Q: The target is a phosphoesterase from Negativicutes, with this sequence: MKIGIISDTHGCHERWSLAYDKYFKDADMIIHAGDVLYHGPRNPMLSDYNPAKLAEKINACPMPVVICRGNCDSEVDTLVLDMPIQAPYTYVVAEGLKIVTTHGHYVETDEDKDKMAKALKADLFISGHVHINVLEKRGNTVFLNPGSPSLSKREDKKSTVAILEDKKISIIDIDTDEIIMSLTL

The starting minibinder is: GYVERLRRLKELIARLFEKEGSVKNAREVLLRRLGNHPRYGEKVRIVLRLMRKYEDDPDFEVVAAELAYSFVVVLPEKDTEEIAEEIEKLV

Modelled complex:
């Protein structure tokens, strides 16, 4: 089973297409950790920004796309996305793995994330919000932030997504295909 | 392009908020002016209903950005350009 993992696209539909065409077309599921369409008032508005076109592309996906609400996700988005945006977290069980996603704007510290992961019995805990990659095991949980393919806050500005396949998580630079971080569950 | 159109619409909406003195008053003006249009009136009414939670919000720039986004994401380019032209007549 292959799961695509992406976050903080912020309406950048061509960054979505690049990640999708390279890595997600054969995925059984895509998990979006939030901040899907709306640019947000404090983020730069990139030339790629077209939230309506991004919504069309997400709606056209043949596999399930599970979306967790981020802080920039607007109530109006329910008029243009065919699937719901779920809050305060999503819970997916796939091949025995308990996968929790929460954007992270209400649960910002590692301590609060650790508490939530323990309470929900998470094997994999996915968040976004900060646009920086995280991939590390703490206790019985792997914590993952796929970063952003659009508005990376990494010092090197690498645009990234993640893939879970055969219990291996890979964070990938979508422009170079470089696996920059990996961890086996 | 898309980004320039969105910025222009946001600026026009922010000016309307300033002219009307509140988000509430501007929302009522927009509903009256645009809400019965045969092509886009229904979507405008839905968007403006969702904006009621901001009626007393004094941060006009942030609310204008949200409203501009809301129009642009739910309506085709032609309709948002017409709406921008209508707002320009009001400010």
């Amino acid at each position: 089973m292959k799961i695509g993992i992406i976050s903080d696209t912020h309406g950048c539909h061509e960054r979505w297409s690049l990640a999708y065409d390279k890595y997600f077309k054969d995925a059984d599921m895509i998990i979006h950790a939030g901040d899907v369409l709306y640019h947000g008032p404090r983020n730069p508005m990139l030339s790629d920004y077209n939230p309506a076109k991004l919504a069309e592309k997400i709606n056209a996906c043949p596999m399930p796309v599970v979306i967790c609400r981020g802080n920039c996700d607007s109530e109006v988005d329910t008029l243009v996305l065919d699937m719901p945006i779920q809050a305060p977290y999503t819970y997916v069980v796939a091949e025995g793995l308990k996968i929790v996603t929460t954007h992270g704007h209400y649960v910002e510290t590692d301590e609060d994330k650790d508490k939530m992961a323990k309470a929900l019995k998470a094997d994999l805990f996915i968040s976004g919000h900060v646009h920086i990659n995280v991939l590390e095991k703490r206790g019985n949980t792997v914590f993952l932030n796929p970063g952003s393919p659009s508005l990376s806050k990494r010092e090197d500005k690498k645009s990234t997504v993640a893939i879970l396949e055969d219990k291996k998580i890979s964070i990938i630079d979508i422009d170079t295909d470089e696996i920059i971080m990996s961890l086996t569950l | 392009g898309y980004v320039e159109r969105l910025r222009r619409l946001k600026e026009l909406i922010a000016r309307l908020f300033e002219k009307e003195g509140s988000v509430k008053n501007a929302r009522e003006v927009l509903l009256r002016r645009l809400g019965n249009h045969p092509r886009y009136g229904e979507k405008v009414r839905i968007v403006l209903r969702l904006m009621r939670k901001y009626e007393d919000d004094p941060d006009f720039e942030v609310v204008a950005a949200e409203l501009a986004y809301s129009f642009v994401v739910v309506l085709p380019e032609k309709d948002t350009e017409e709406i921008a032209e209508e707002i320009e007549k009001l400010v």

A: All structures and binding effects here are predictions rather than measurements, and they may be mistaken.

Q: What does p.Ile46Val do in the binder's third helix?

A: The mutant ranks about the same as the start, so Ile46 stays. Both side chains rest against the target's Leu79, which suggests that this contact does not need isoleucine's extra carbon.

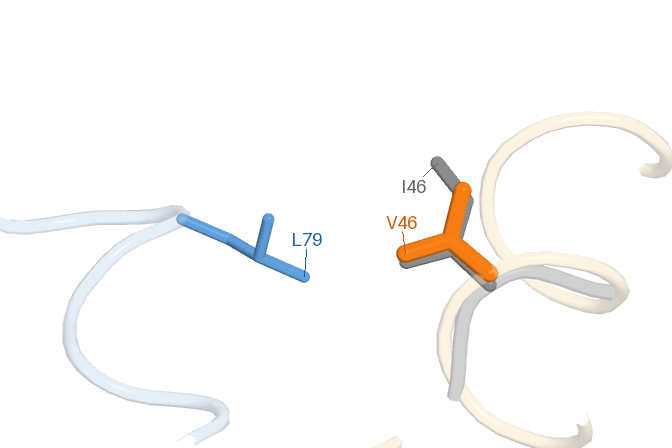
The binder's p.Ile46Val beside target Leu79, with the old side chain gray, the new one orange and the target's residues blue. The close-ups each come from a single predicted structure, whose polar contacts are dashed; the text counts only contacts that most of the models share.

Q: How about p.Val3Ile in helix 1 with p.Val73Leu in helix 4?

A: The predicted gain is large, making this the best design so far. Ile3 keeps valine's contacts with target Met45 and Tyr49. Leu73 still touches target Pro51 and Ala52 but also reaches Val76 and Val80. Meanwhile, binder Tyr2 leaves target Tyr49, and binder Glu66 loses its hydrogen bond to target Ser74. Leucine may cover the hydrophobic patch more fully, but neither mutation is tested alone.

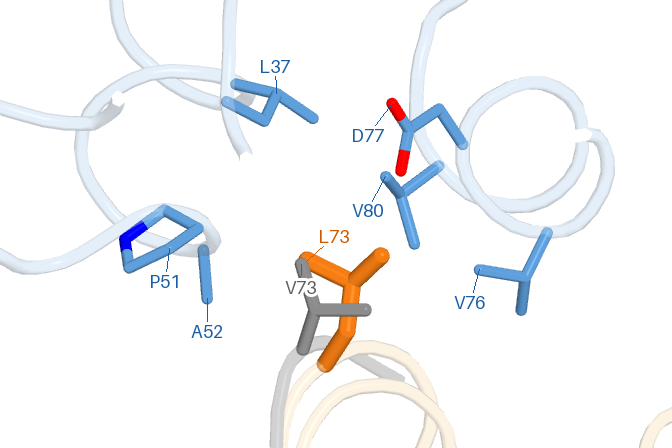
The p.Val73Leu site with target Pro51, Ala52, Val76 and Val80.

Q: Building on that, what about p.Ile3Met and p.Ser70Tyr?

A: This mutant ranks far lower and is set aside. Met3 touches target Met45 but gives up Tyr49, which binder Tyr2 picks up. In helix 4, Tyr70 meets target Val76 as serine does, while its neighbour Tyr69 loses target Leu37. The added ring may disturb local packing, though either mutation could be responsible.

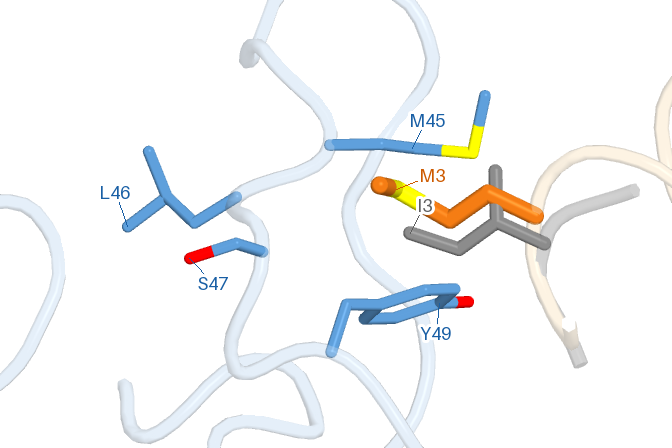
Binder p.Ile3Met alongside target Met45, Leu46, Ser47 and Tyr49.

Q: What happens with p.Glu66Lys and p.Ala68Met, both in helix 4?

A: Predicted affinity is higher, and both join the best design so far. Lys66 lies against target Tyr38, as glutamate does. Met68 reaches target Met45, whereas alanine has no stable contact. Binder Tyr2 and Leu73 lose target Pro51 and Ala52, respectively. The benefit could come from the new nonpolar contact, the charge reversal or both.

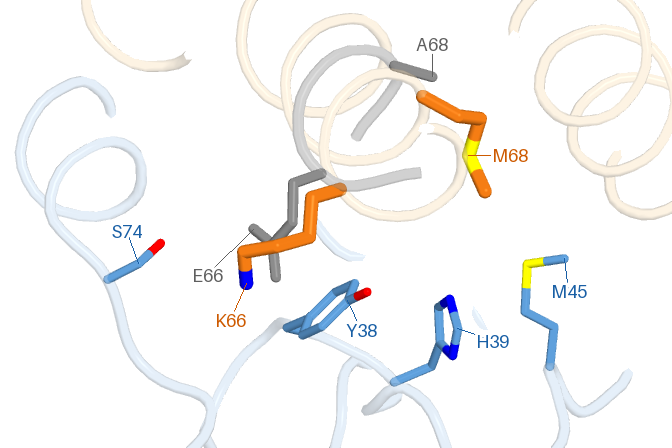
Binder p.Glu66Lys and p.Ala68Met with target Tyr38, His39, Met45 and Ser74.

Q: And p.Ile3Trp with p.Leu6Met in helix 1?

A: They bring a large predicted loss, so neither stays. Position 3 trades target Tyr49 for Met45, while Met6 keeps leucine's contacts with both. Binder Met68 no longer reaches target Met45, perhaps because the bulky tryptophan competes for that space.

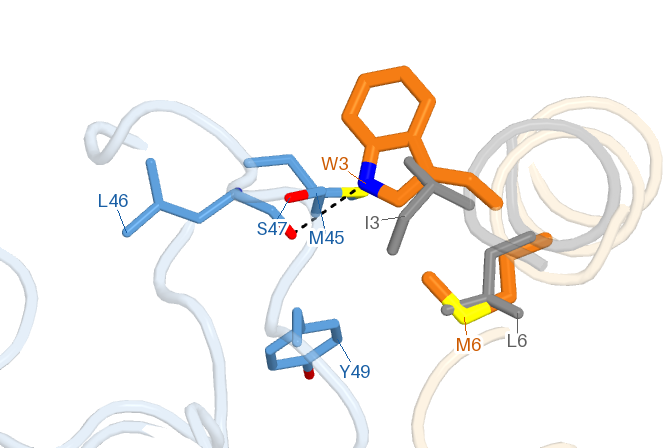
Target Met45, Leu46, Ser47 and Tyr49 near p.Ile3Trp and p.Leu6Met.

Q: How do p.Tyr2Trp and p.Leu73Tyr fare?

A: The pair ranks far below the best design so far and is dropped. Beforehand, Tyr2 touches target Asn50, and Leu73 sits among target Pro51, Val76 and Val80. The mutant cannot be placed reliably, so its contacts are unknown. A rigid ring with a polar tip may fit leucine's site poorly, but tryptophan could also contribute.

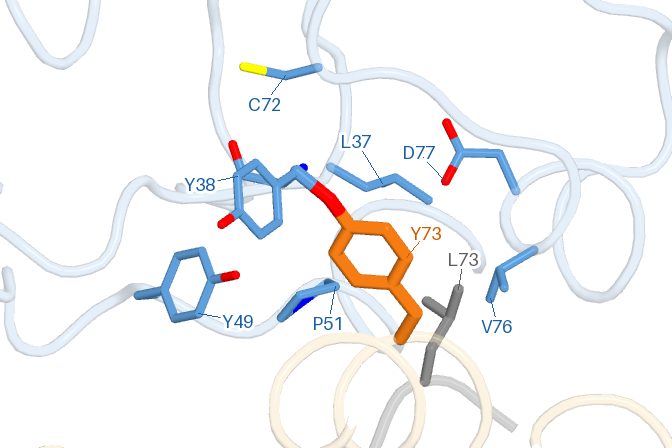
The p.Leu73Tyr site with target residues including Tyr38, Pro51 and Val76.

Q: What does p.Ser70Thr do alone?

A: It lowers predicted affinity, so Ser70 remains. Either residue contacts target Val76, and binder Arg7 gains a hydrogen bond to the backbone of target Met45. These contacts do not explain the loss, though threonine's branched side chain may sit less comfortably in this helix.

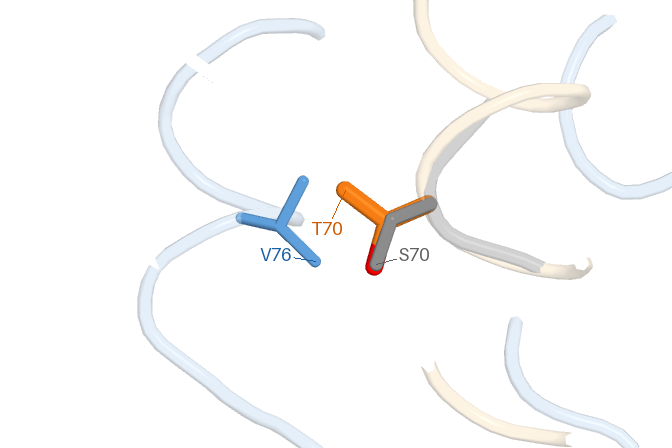
Binder p.Ser70Thr next to target Val76.

Q: And p.Tyr2Phe?

A: The ranking is essentially unchanged, and Tyr2 is kept. Both rings lean on target Asn50, so the hydroxyl appears to add little.

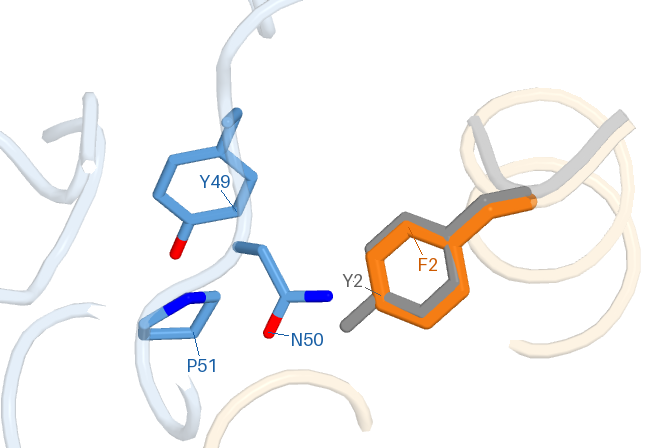
Binder p.Tyr2Phe with target Tyr49, Asn50 and Pro51.

Q: What about p.Ala65Tyr and p.Lys66Leu in helix 4?

A: Predicted affinity stays about level, and neither is carried forward. Ala65 only grazes target Tyr38, whereas Tyr65 rests on target His39. Leu66 keeps lysine's packing against target Tyr38, and its backbone hydrogen-bonds to that residue. Added contacts need not improve a design, although opposing effects could be cancelling here.

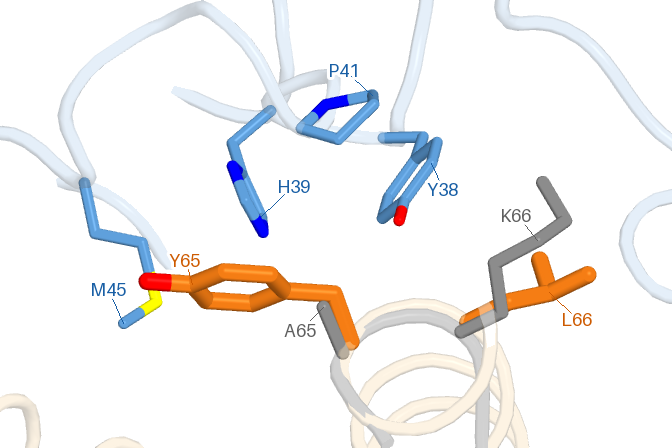
Target Tyr38, His39, Pro41 and Met45 around p.Ala65Tyr and p.Lys66Leu.

Q: How does the mutant with p.Leu6Ser and p.Tyr69Leu compare?

A: It ranks far lower and is discarded. In the best design so far, Leu6 covers target Met45 and Tyr49, while Tyr69 nestles among target Leu37, Tyr38, Pro51 and Val76 and hydrogen-bonds to Asp77. The mutant has no dependable modelled placement. Serine offers less nonpolar surface and leucine has no hydroxyl, so both sites plausibly suffer.

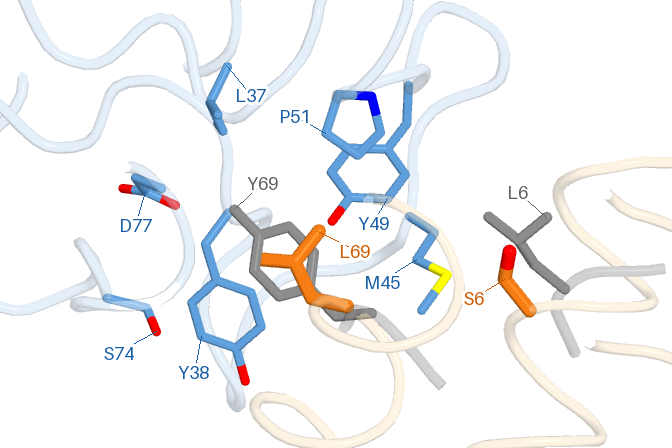
Binder p.Leu6Ser and p.Tyr69Leu with target residues including Tyr38, Met45, Tyr49 and Asp77.

Q: What comes of p.Asp57Val, in a binder loop?

A: It gives a predicted gain and enters the best design so far. Neither aspartate nor valine touches the target consistently, so contacts do not account for this. An indirect effect on loop shape or overall charge is possible.

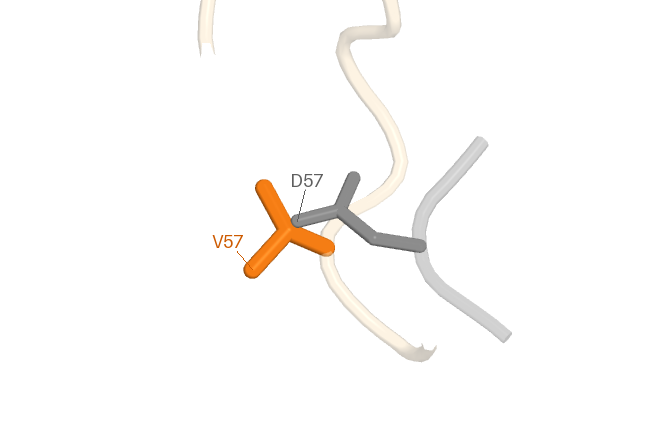
Binder p.Asp57Val, with no target residue near enough to draw.

Q: What about p.Arg7Lys in helix 1 and p.Val62Arg in helix 4?

A: Predicted affinity is much lower, and both are left behind. Arg7's hydrogen bond to the backbone of target Met45 gives way to simple packing by lysine. Val62 sits against target Pro41, whereas Arg62 only brushes that proline and Tyr38. The backbone of binder Lys66 also loses its hydrogen bond to target Tyr38. A long, charged side chain may suit the proline surface poorly, but the mutations' effects cannot be separated.

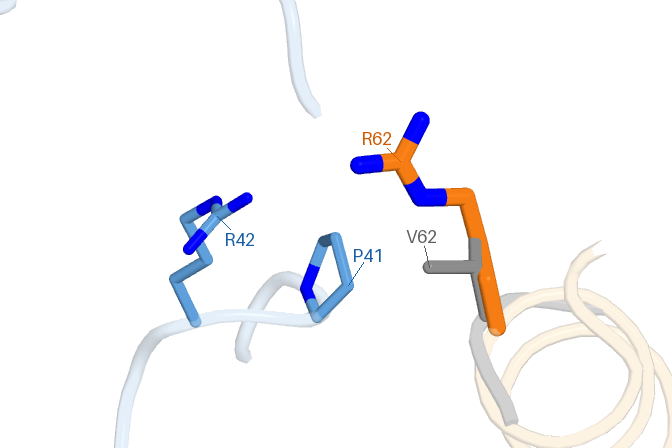
The p.Val62Arg site beside target Pro41 and Arg42.

Q: How does p.Tyr69Trp do by itself?

A: The predicted loss is large, so Tyr69 stays. Tyrosine fits among target Leu37, Tyr38, Pro51 and Val76, but no trustworthy arrangement emerges with tryptophan. Being aromatic seems insufficient: the larger ring may not fit, and it lacks the hydroxyl that bonds to target Asp77.

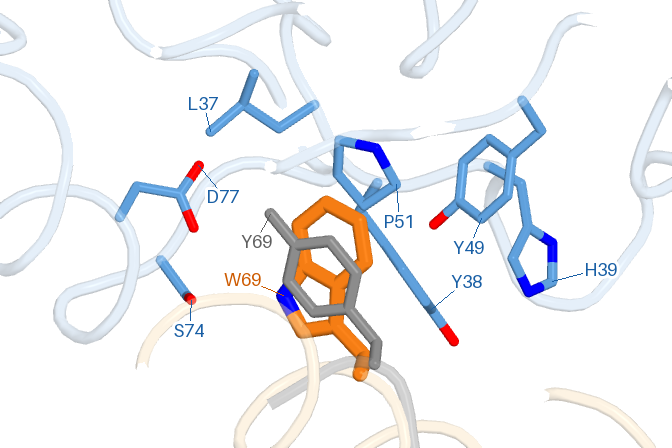
Binder p.Tyr69Trp amid target residues including Leu37, Tyr38, Pro51 and Asp77.

Q: And p.Tyr69Gln with p.Val74Phe, further along helix 4?

A: This mutant ranks much lower and is not kept. Gln69 retains target Tyr38 and hydrogen-bonds to Tyr49, but loses Leu37, Pro51, Val76 and Asp77. Phe74 adds target Val80 to valine's contact with Leu79. Binder Ser70 settles against target Val76, and binder Lys66 switches a hydrogen bond from target Ser74 to the backbone of Cys72. These new contacts probably cannot replace tyrosine's, though phenylalanine may carry its own cost.

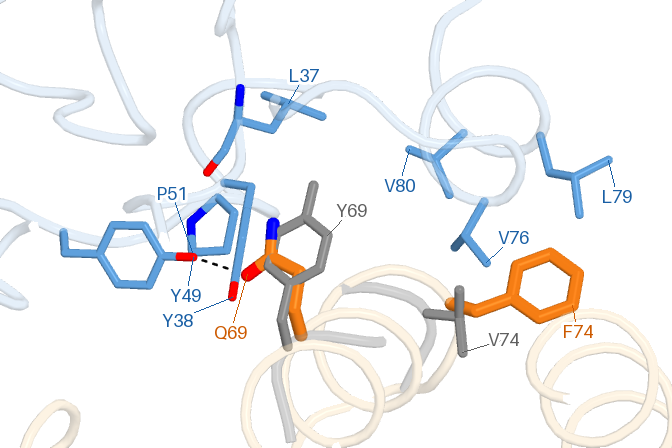
Binder p.Tyr69Gln and p.Val74Phe with target residues including Tyr38, Tyr49, Leu79 and Val80.

Q: What do p.Tyr69Met and p.Ser70Ile do together?

A: They lower predicted affinity sharply, and neither is adopted. The complex is too uncertain to show what replaces Tyr69's contacts or Ser70's light touch on target Val76. Methionine cannot reproduce the hydroxyl's bond to target Asp77, and isoleucine may crowd the site.

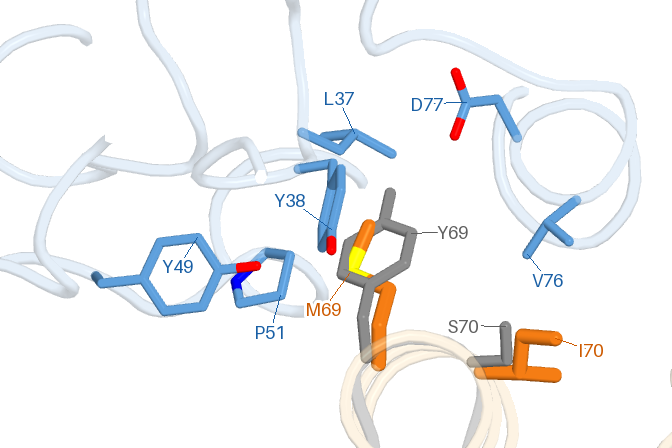
Binder p.Tyr69Met and p.Ser70Ile with target residues including Leu37, Tyr38, Val76 and Asp77.

Q: Which design ranks highest overall?

A: The one carrying p.Val3Ile, p.Asp57Val, p.Glu66Lys, p.Ala68Met and p.Val73Leu. It ranks far higher than the start, and its interface is predicted with confidence. Its sequence is: GYIERLRRLKELIARLFEKEGSVKNAREVLLRRLGNHPRYGEKVRIVLRLMRKYEDVPDFEVVAAKLMYSFVLVLPEKDTEEIAEEIEKLV

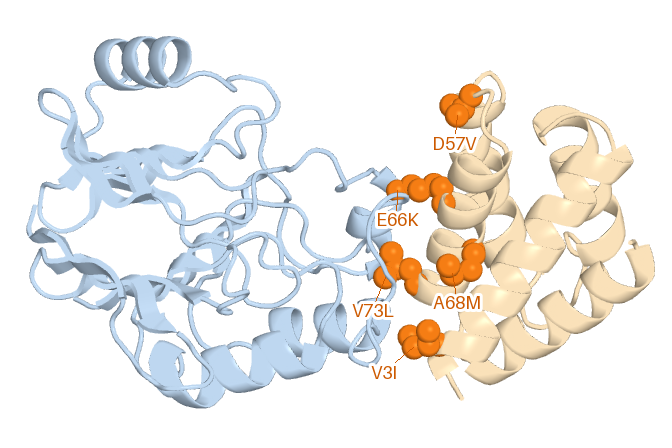
The whole final complex, with the target pale blue, the binder pale orange and side chains that differ from the start as orange spheres.

Q: What does this target want from a binder?

A: The predictions favor a largely hydrophobic face centred on binder Tyr69, whose ring meets target Leu37, Tyr38, Pro51 and Val76 while its hydroxyl bonds to Asp77. Around it, the binder's aliphatic Leu50, Leu73 and Val74 cover the target helix from Glu75 to Val80. Nonpolar Ile3, Leu6 and Met68 on the binder engage the target loop from Met45 to Tyr49, and compact Val62 meets target Pro41. Binder Arg7 hydrogen-bonds to target Met45, and binder Lys66 to target Tyr38 and Ser74. Away from the interface, valine is preferred to aspartate at binder position 57, while positions 2 and 46 tolerate conservative trimming.

The predictions disfavor replacing the binder's Tyr69 or enlarging its Ser70. They also argue against bulky rings at binder positions 3 and 73 and arginine at 62, though that evidence comes only from paired mutations.